The target is a bacterial DUF2283 domain-containing protein: MRITYDPEADALYIALRDVPAVDGIDIEEGVSVDIDKDGHIIGIEILDASERLTPEELVNVSYENLLLAATEVP

The starting binder is a nanobody of 117 residues: QVQLQESGGGLVQAGGSLRLSCKASGIILSMFTMTWYRQAPGKERELVALIMPGGLSKTVDSVKGRFTISRDNVQNTVYLEMNNLKPEDTAVYYCNAKLPGTLEEYWGQGTQVTVSS

Computed backbone of the complex, before any changes:
């Protein structure tokens, strides 16, 4: 999963999969979901991102992967 | 090999219209954010319009209502329709492709648009 913010465009993109989009589904004005040929979600497009998120929210991403560590055997 | 080739520029009188084309080869347009930039003499290059992989598009305020970006994925071509052109729109217009989530970026060579009064 990759995230790009372009400050010139004020556009935020969340890439879930690296495949071509065949269409976009509008969720709200300036926000859409990209789908592939099988109808699976592959990305999220967000325009005017600085009007939706604070500067801190645009700069910072928190990702916590809660994979459990293997149980140790003595 | 990736190539972006702009065309459709020229000389037009104020109030006129032009349609710019950007033909791409070596990439699939619907994977890229496609952007039109322009650069007038003595000025810095500025973003004009963009279209994202799924088709969401935007134009900057200075050209809003006058310029429209669109894409034809079959022809692998991006368009900029420019209406009600003004002398201040005079610039070299560049096509740009950026792969979201990466630093992969490509530029065309530009096409001249000149708007006379």
């Amino acid at each position: 999963m990759r995230i790009t913010y372009d400050p010139e465009a004020d556009a935020l993109y969340i890439a879930l999969r690296d495949v071509p989009a065949v269409d976009g589904i509008d969720i709200e004005e300036g926000v859409s979901v990209d789908i592939d040929k099988d109808g699976h979600i592959i990305g999220i497009e967000i325009l005017d991102a600085s009007e939706r998120l604070t500067p801190e929210e645009l700069v910072n991403v928190s990702y916590e992967n809660l994979l459990l560590a293997a149980t140790e055997v003595p | 090999q990736v190539q972006l080739q702009e065309s459709g520029g020229g000389l037009v009188q104020a109030g006129g219209s032009l349609r710019l084309s950007c033909k791409a080869s070596g990439i699939i347009l619907s994977m890229f954010t496609m952007t039109w930039y322009r650069q007038a003499p003595g000025k810095e290059r500025e973003l004009v319009a963009l279209i994202m992989p799924g088709g969401l598009s935007k134009t900057v305020d200075s050209v809003k209502g006058r310029f429209t970006i669109s894409r034809d994925n079959v022809q692998n071509t991006v368009y900029l329709e420019m209406n009600n052109l003004k002398p201040e729109d005079t610039a070299v217009y560049y096509c740009n492709a950026k792969l979201p989530g990466t630093l992969e970026e490509y530029w065309g060579q530009g096409t001249q648009v000149t708007v006379s009064s």

Numbering runs sequentially along each chain, with no antibody scheme. All structures and binding effects here, however plausible, are computed predictions rather than measurements.

At the start, the binder's CDR1 rests on the target's V19–A21 loop. CDR2 covers a strand surface that includes the target's Y13, E45 and L47, while CDR3 reaches its R2, T4 and Y13. Framework residues meet the target's E8 and A9.

Relative to the starting design, is the variant with G54Y and G101Y a tighter or a looser binder?

Tighter, by prediction. In CDR2, Y54 gives up glycine's backbone hydrogen bond to the target's G24 but lies against D23, G24 and S32. In CDR3, Y101 loses a bond to T4 but spreads over the target's A15–D18 stretch. The rings plausibly cover surface that glycine leaves bare, though neither can be credited alone. Both enter the running best.

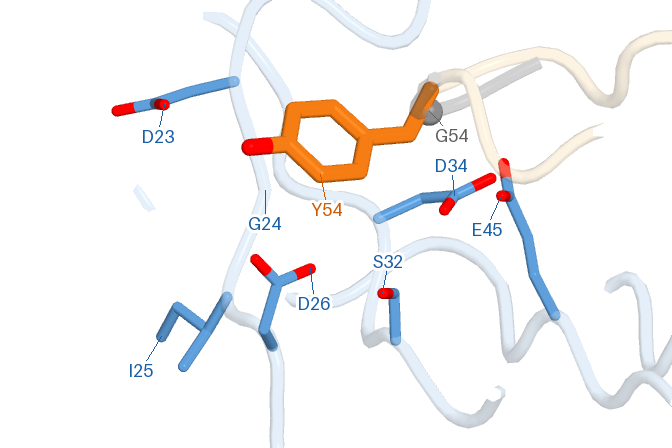
G54Y near the target's D23, G24, S32 and E45, with the old side chain gray, the new one orange and target residues blue. Each close-up shows one of several predicted models, with close polar atoms joined by dashes; the description keeps to bonds found in a majority of the models.

Is binding diminished in the variant with I28F, S30A and S57G?

Yes, greatly, as modelled, and no reliable pose emerges. In the running best, I28 leans on the target's P20, S30 hydrogen-bonds to A21, and S57 only grazes L47. A bulkier ring or the missing hydroxyl may unsettle CDR1, but the effects cannot be separated.

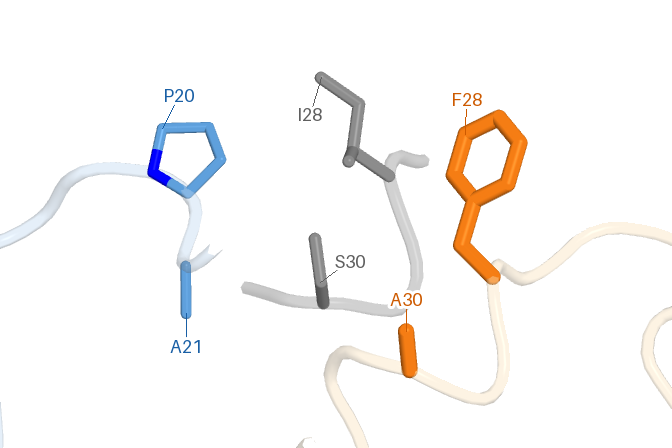
S30A and I28F beside the target's P20 and A21.

If the running best acquires P100I, which way does binding move?

Downward, the prediction says. In CDR3, isoleucine keeps proline's contact with the target's Y13 and adds a backbone hydrogen bond to T4. However, CDR1 loses its contacts from I28 to the target's P20 and from S30 to A21, which may outweigh the gain.

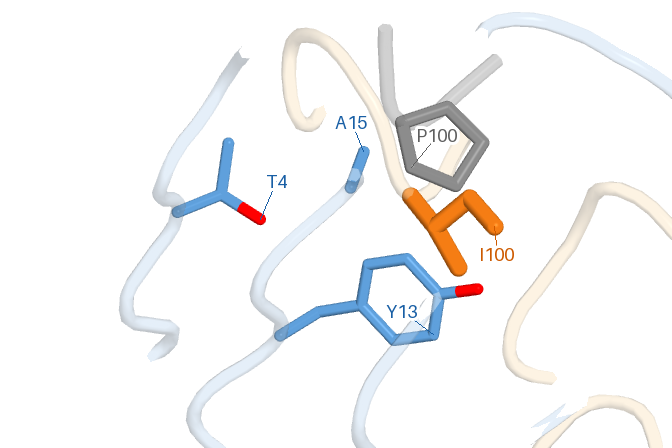
P100I among the target's T4, Y13 and A15.

Do S30D and L56Y make a tighter or a looser binder?

Far looser, by prediction, with no dependable placement. CDR2's L56 normally nestles among the target's G30, V31, S32, E45 and L47. Tyrosine may be too large there, or aspartate at binder position 30 may be unwelcome on this acidic target.

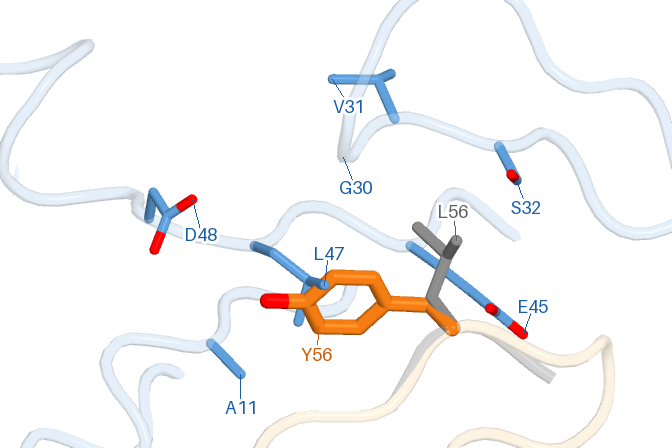
L56Y, laid onto the earlier design's pose, near the target's G30, V31, S32, E45 and L47.

Is binding diminished with Y54G and P100L?

No, predicted binding is about the same, and the running best stays. G54 regains its backbone bond to the target's G24, and L100 touches Y13 as proline does. The ring at binder position 54 seems dispensable, although the two substitutions could offset each other.

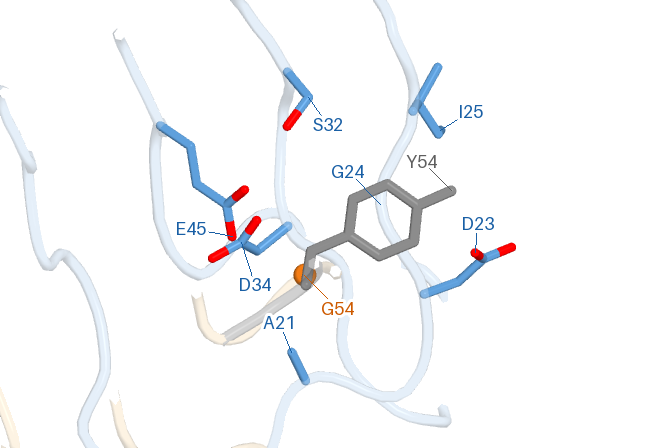
Y54G near the target's D23, G24, S32 and E45.

Suppose the running best acquires M31I: where does binding go?

Steeply downward in the model, which finds no convincing pose. CDR1's M31 lies along the target's D18, V19 and P20. Isoleucine is also hydrophobic, but it is shorter and branches near the backbone, so it probably cannot follow this loop as flexible methionine does.

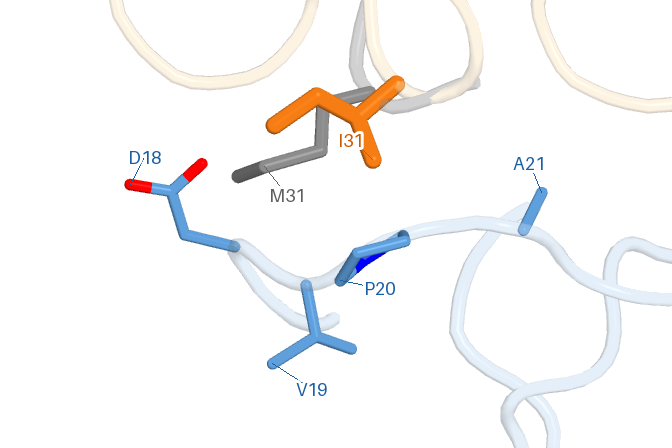
M31I, laid onto the earlier design's pose, beside the target's D18–A21 loop.

Is the variant with Y54D and L99I tighter or looser?

Much looser, as computed, and its placement is uncertain. Aspartate replaces a ring beside the target's D23 and E45, where like charges would repel. CDR3's L99 only brushes the target's D18, but branching there could also alter the loop.

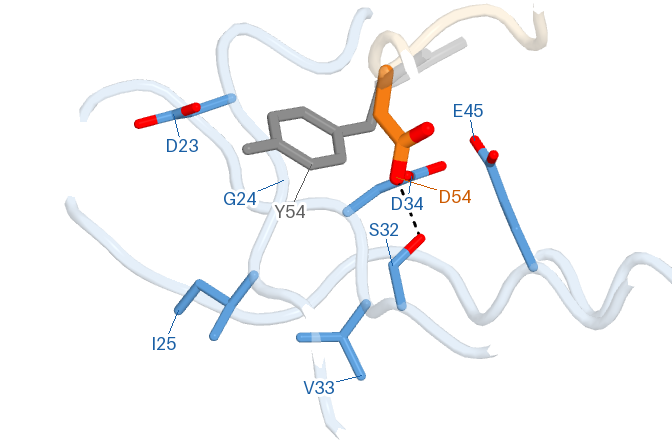
Y54D near the target's D23, D34 and E45.

Do S30E and L56I diminish binding?

Yes, sharply, by prediction, leaving no trustworthy pose. Glutamate brings negative charge to the contact with the target's A21, while isoleucine reshapes the side chain lying against V31 and L47. This trial cannot distinguish the cost of charge from that of shape.

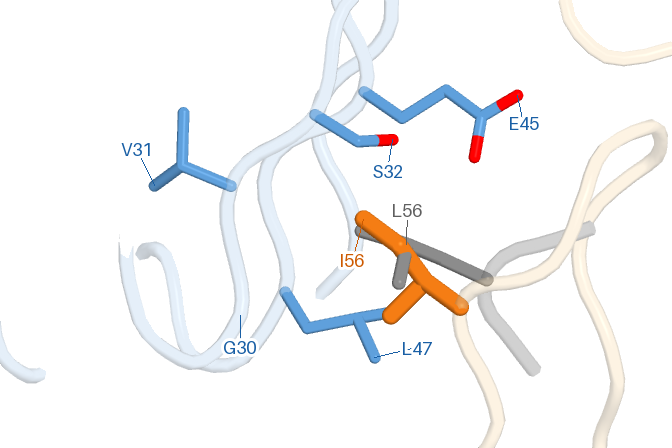
L56I among the target's G30, V31, S32, E45 and L47.

Were the running best to acquire P53R and P100N, which way would binding move?

Far downward, the model suggests, with no settled pose. Both prolines, one in CDR2 and one in CDR3, rest on the target's Y13. Polar replacements probably suit that aromatic surface poorly and may also loosen the loops.

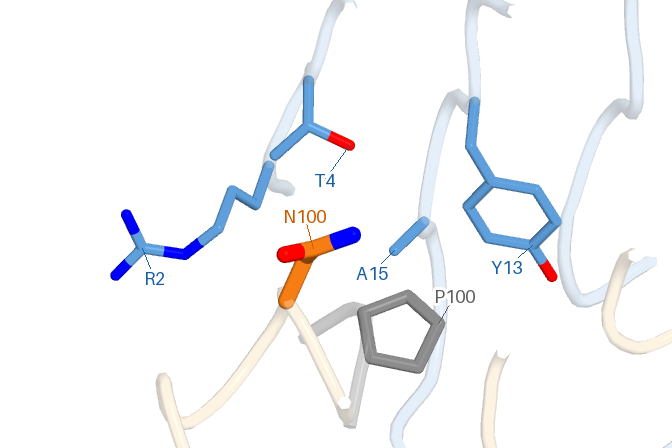
P100N, laid onto the earlier design's pose, near the target's T4, Y13 and A15.

Is the binder tighter or looser with L99I, P100L and Y101G?

Far looser, by prediction, and it cannot be placed reliably. Glycine removes the ring covering the target's A15–D18 stretch. Since L100 is tolerated in an earlier trial, suspicion falls on the missing ring or on I99, without deciding between them.

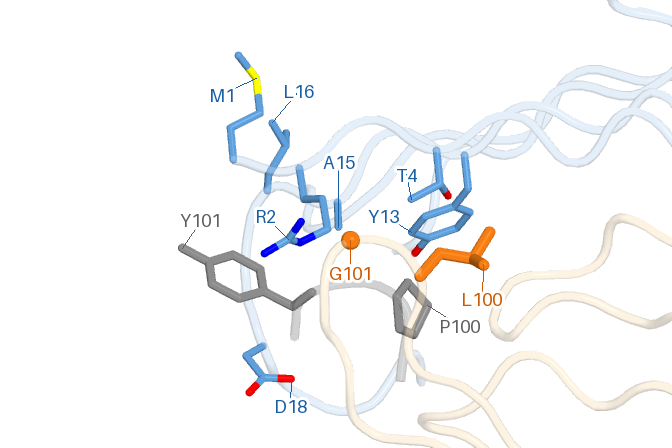
Y101G and P100L, laid onto the earlier design's pose, near the target's R2, Y13, A15 and D18.

Is binding diminished in the variant with Y54N, P100I and Y101D?

Yes, heavily, as modelled, with no credible pose. Both tyrosines give way to small polar side chains, and D101 would bring an acid near the target's D18. I100 is already unfavorable alone, so several costs may combine.

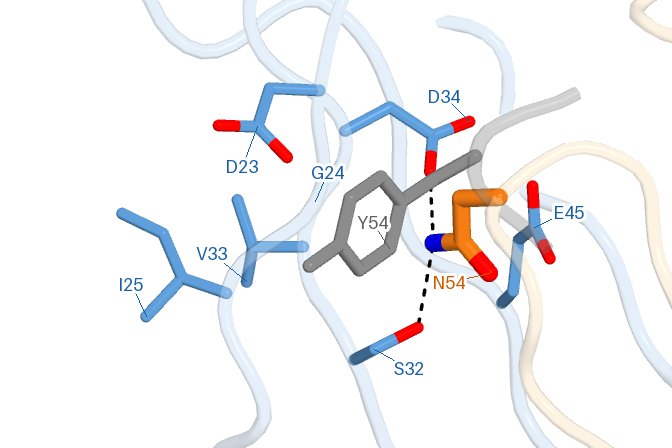
Y54N near the target's D23, G24, S32 and E45.

If the running best takes on M52I, where does binding go?

Far downward, by prediction, and the pose becomes uncertain. CDR2's M52 reaches across the target's E45 and L47. As at binder position 31, a long, unbranched side chain seems to fit where isoleucine does not.

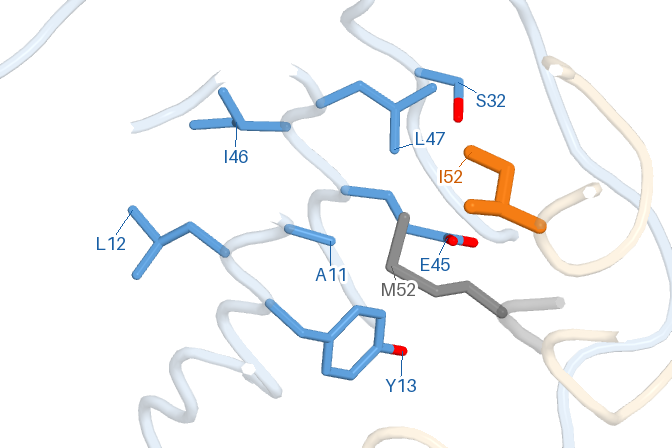
M52I near the target's A11, Y13, E45 and L47.

Do L56R, S57A and L103P give a tighter or a looser binder?

A much looser one is predicted, without a dependable pose. Arginine puts a charge where leucine meets the target's V31 and L47, and proline constrains CDR3 where L103 touches R2. Either could be costly, while S57 has little contact to lose.

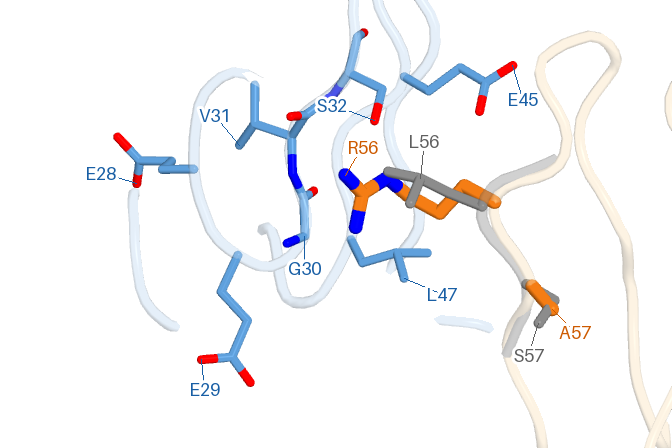
L56R and S57A, laid onto the earlier design's pose, near the target's G30, V31, E45 and L47.

Does P100V diminish binding?

No, predicted binding is enhanced, and V100 joins the running best. Like isoleucine, valine keeps the contact with the target's Y13 and, unlike proline, has a backbone NH available as a hydrogen bond to T4 forms. This time CDR1 keeps its hold on P20 and A21, so the smaller side chain may fit without shifting the binder.

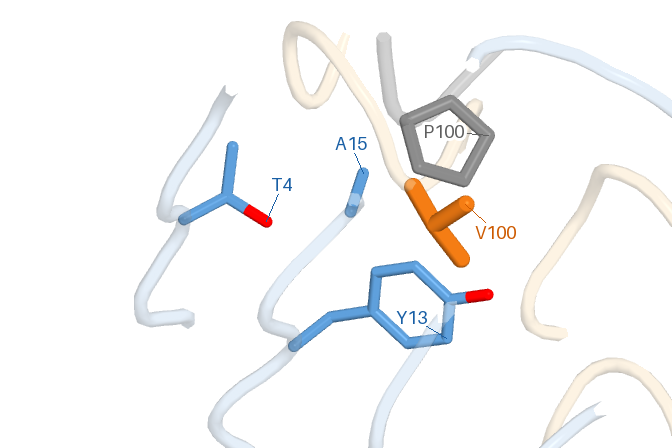
P100V among the target's T4, Y13 and A15.

With L50M, L56Y and S57H added to the running best, which way does binding move?

Far downward, as computed. In CDR2, M50 touches the target's L47 instead of A9, and H57 makes no lasting contact. Y56 turns toward the target's D26–G30 stretch, gaining hydrogen bonds but leaving E45 and L47. The binder's P53 also loses Y13, suggesting that the new contacts come at the expense of CDR2's central fit.

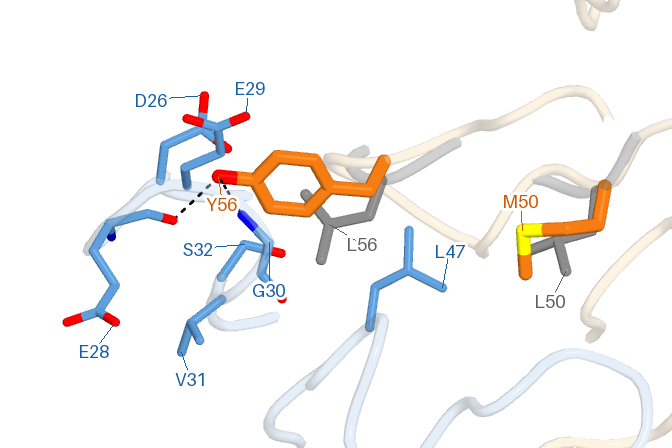
L56Y and L50M near the target's D26, E28–S32 and L47.

Is the variant with S30P, Y54G and G55R tighter or looser?

Tighter, by prediction, and all three enter the running best. P30 loses serine's side-chain hydrogen bond but keeps its backbone bond and packing with the target's A21. G54 sheds the ring yet still bonds to E45. Where G55 hardly reaches the target, R55 forms salt bridges with D23 and D26 and hydrogen-bonds to G24. Charge pairing is an attractive explanation, though no trial isolates it.

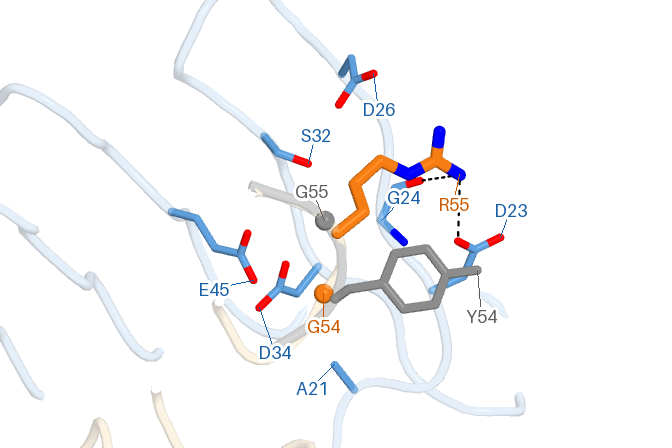
Y54G and G55R near the target's D23, G24, D26 and E45.

Is binding diminished by T102I?

Yes, greatly, the model predicts. CDR3's T102 only skims the target's R2 and T4, whereas isoleucine presses on R2. Meanwhile the binder's K98 loses its salt bridge to E8, Y101 its hydrogen bond to V19, and L103 its contact with D6. The larger side chain may displace the whole loop.

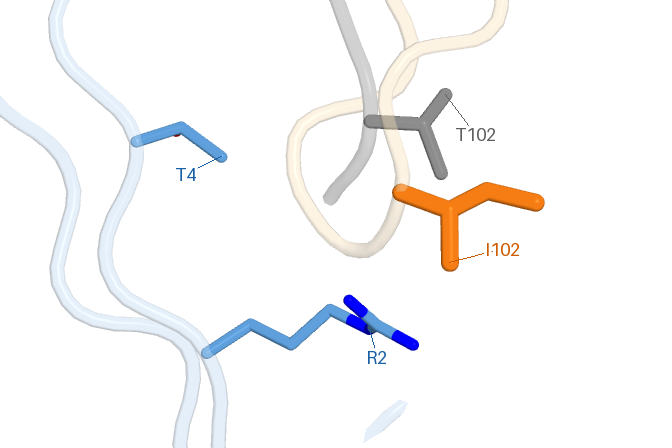
T102I beside the target's R2 and T4.

The best design overall carries S30P, G55R, P100V and G101Y, and is predicted to bind far better than the start, with a confidently modelled interface: QVQLQESGGGLVQAGGSLRLSCKASGIILPMFTMTWYRQAPGKERELVALIMPGRLSKTVDSVKGRFTISRDNVQNTVYLEMNNLKPEDTAVYYCNAKLVYTLEEYWGQGTQVTVSS

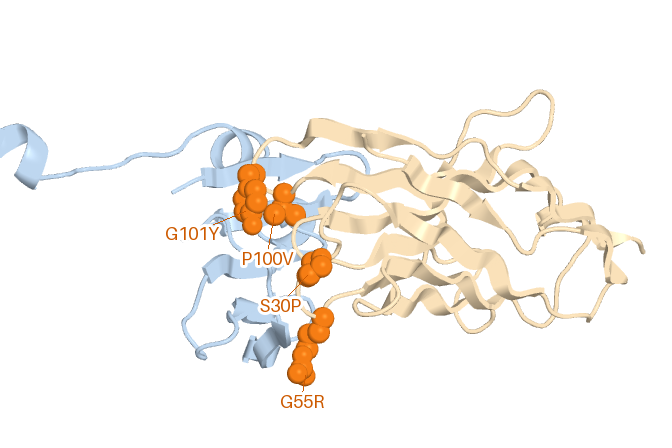
The whole final complex, with the target pale blue, the binder pale orange and side chains that differ from the start as orange spheres.

What does this target want from a binder?

The predictions favor a closely fitted hydrophobic center: binder M52 and L56 over the target's E45 and L47, and P53 and a compact V100 against Y13. They favor flexible M31 and a backbone bond from position 30 along the target's V19–A21 loop, with an aromatic Y101 near A15 and D18. Around the edge, the favored design pairs positive side chains with target acids: R55 with D23 and D26, K58 with D48, and K98 with D6 and E8.

The predictions argue against isoleucine at binder positions 31, 52, 100 and 102. Less certainly, since these changes come only in combinations, they discourage replacing L56 or placing acids at binder positions 30, 54 and 101.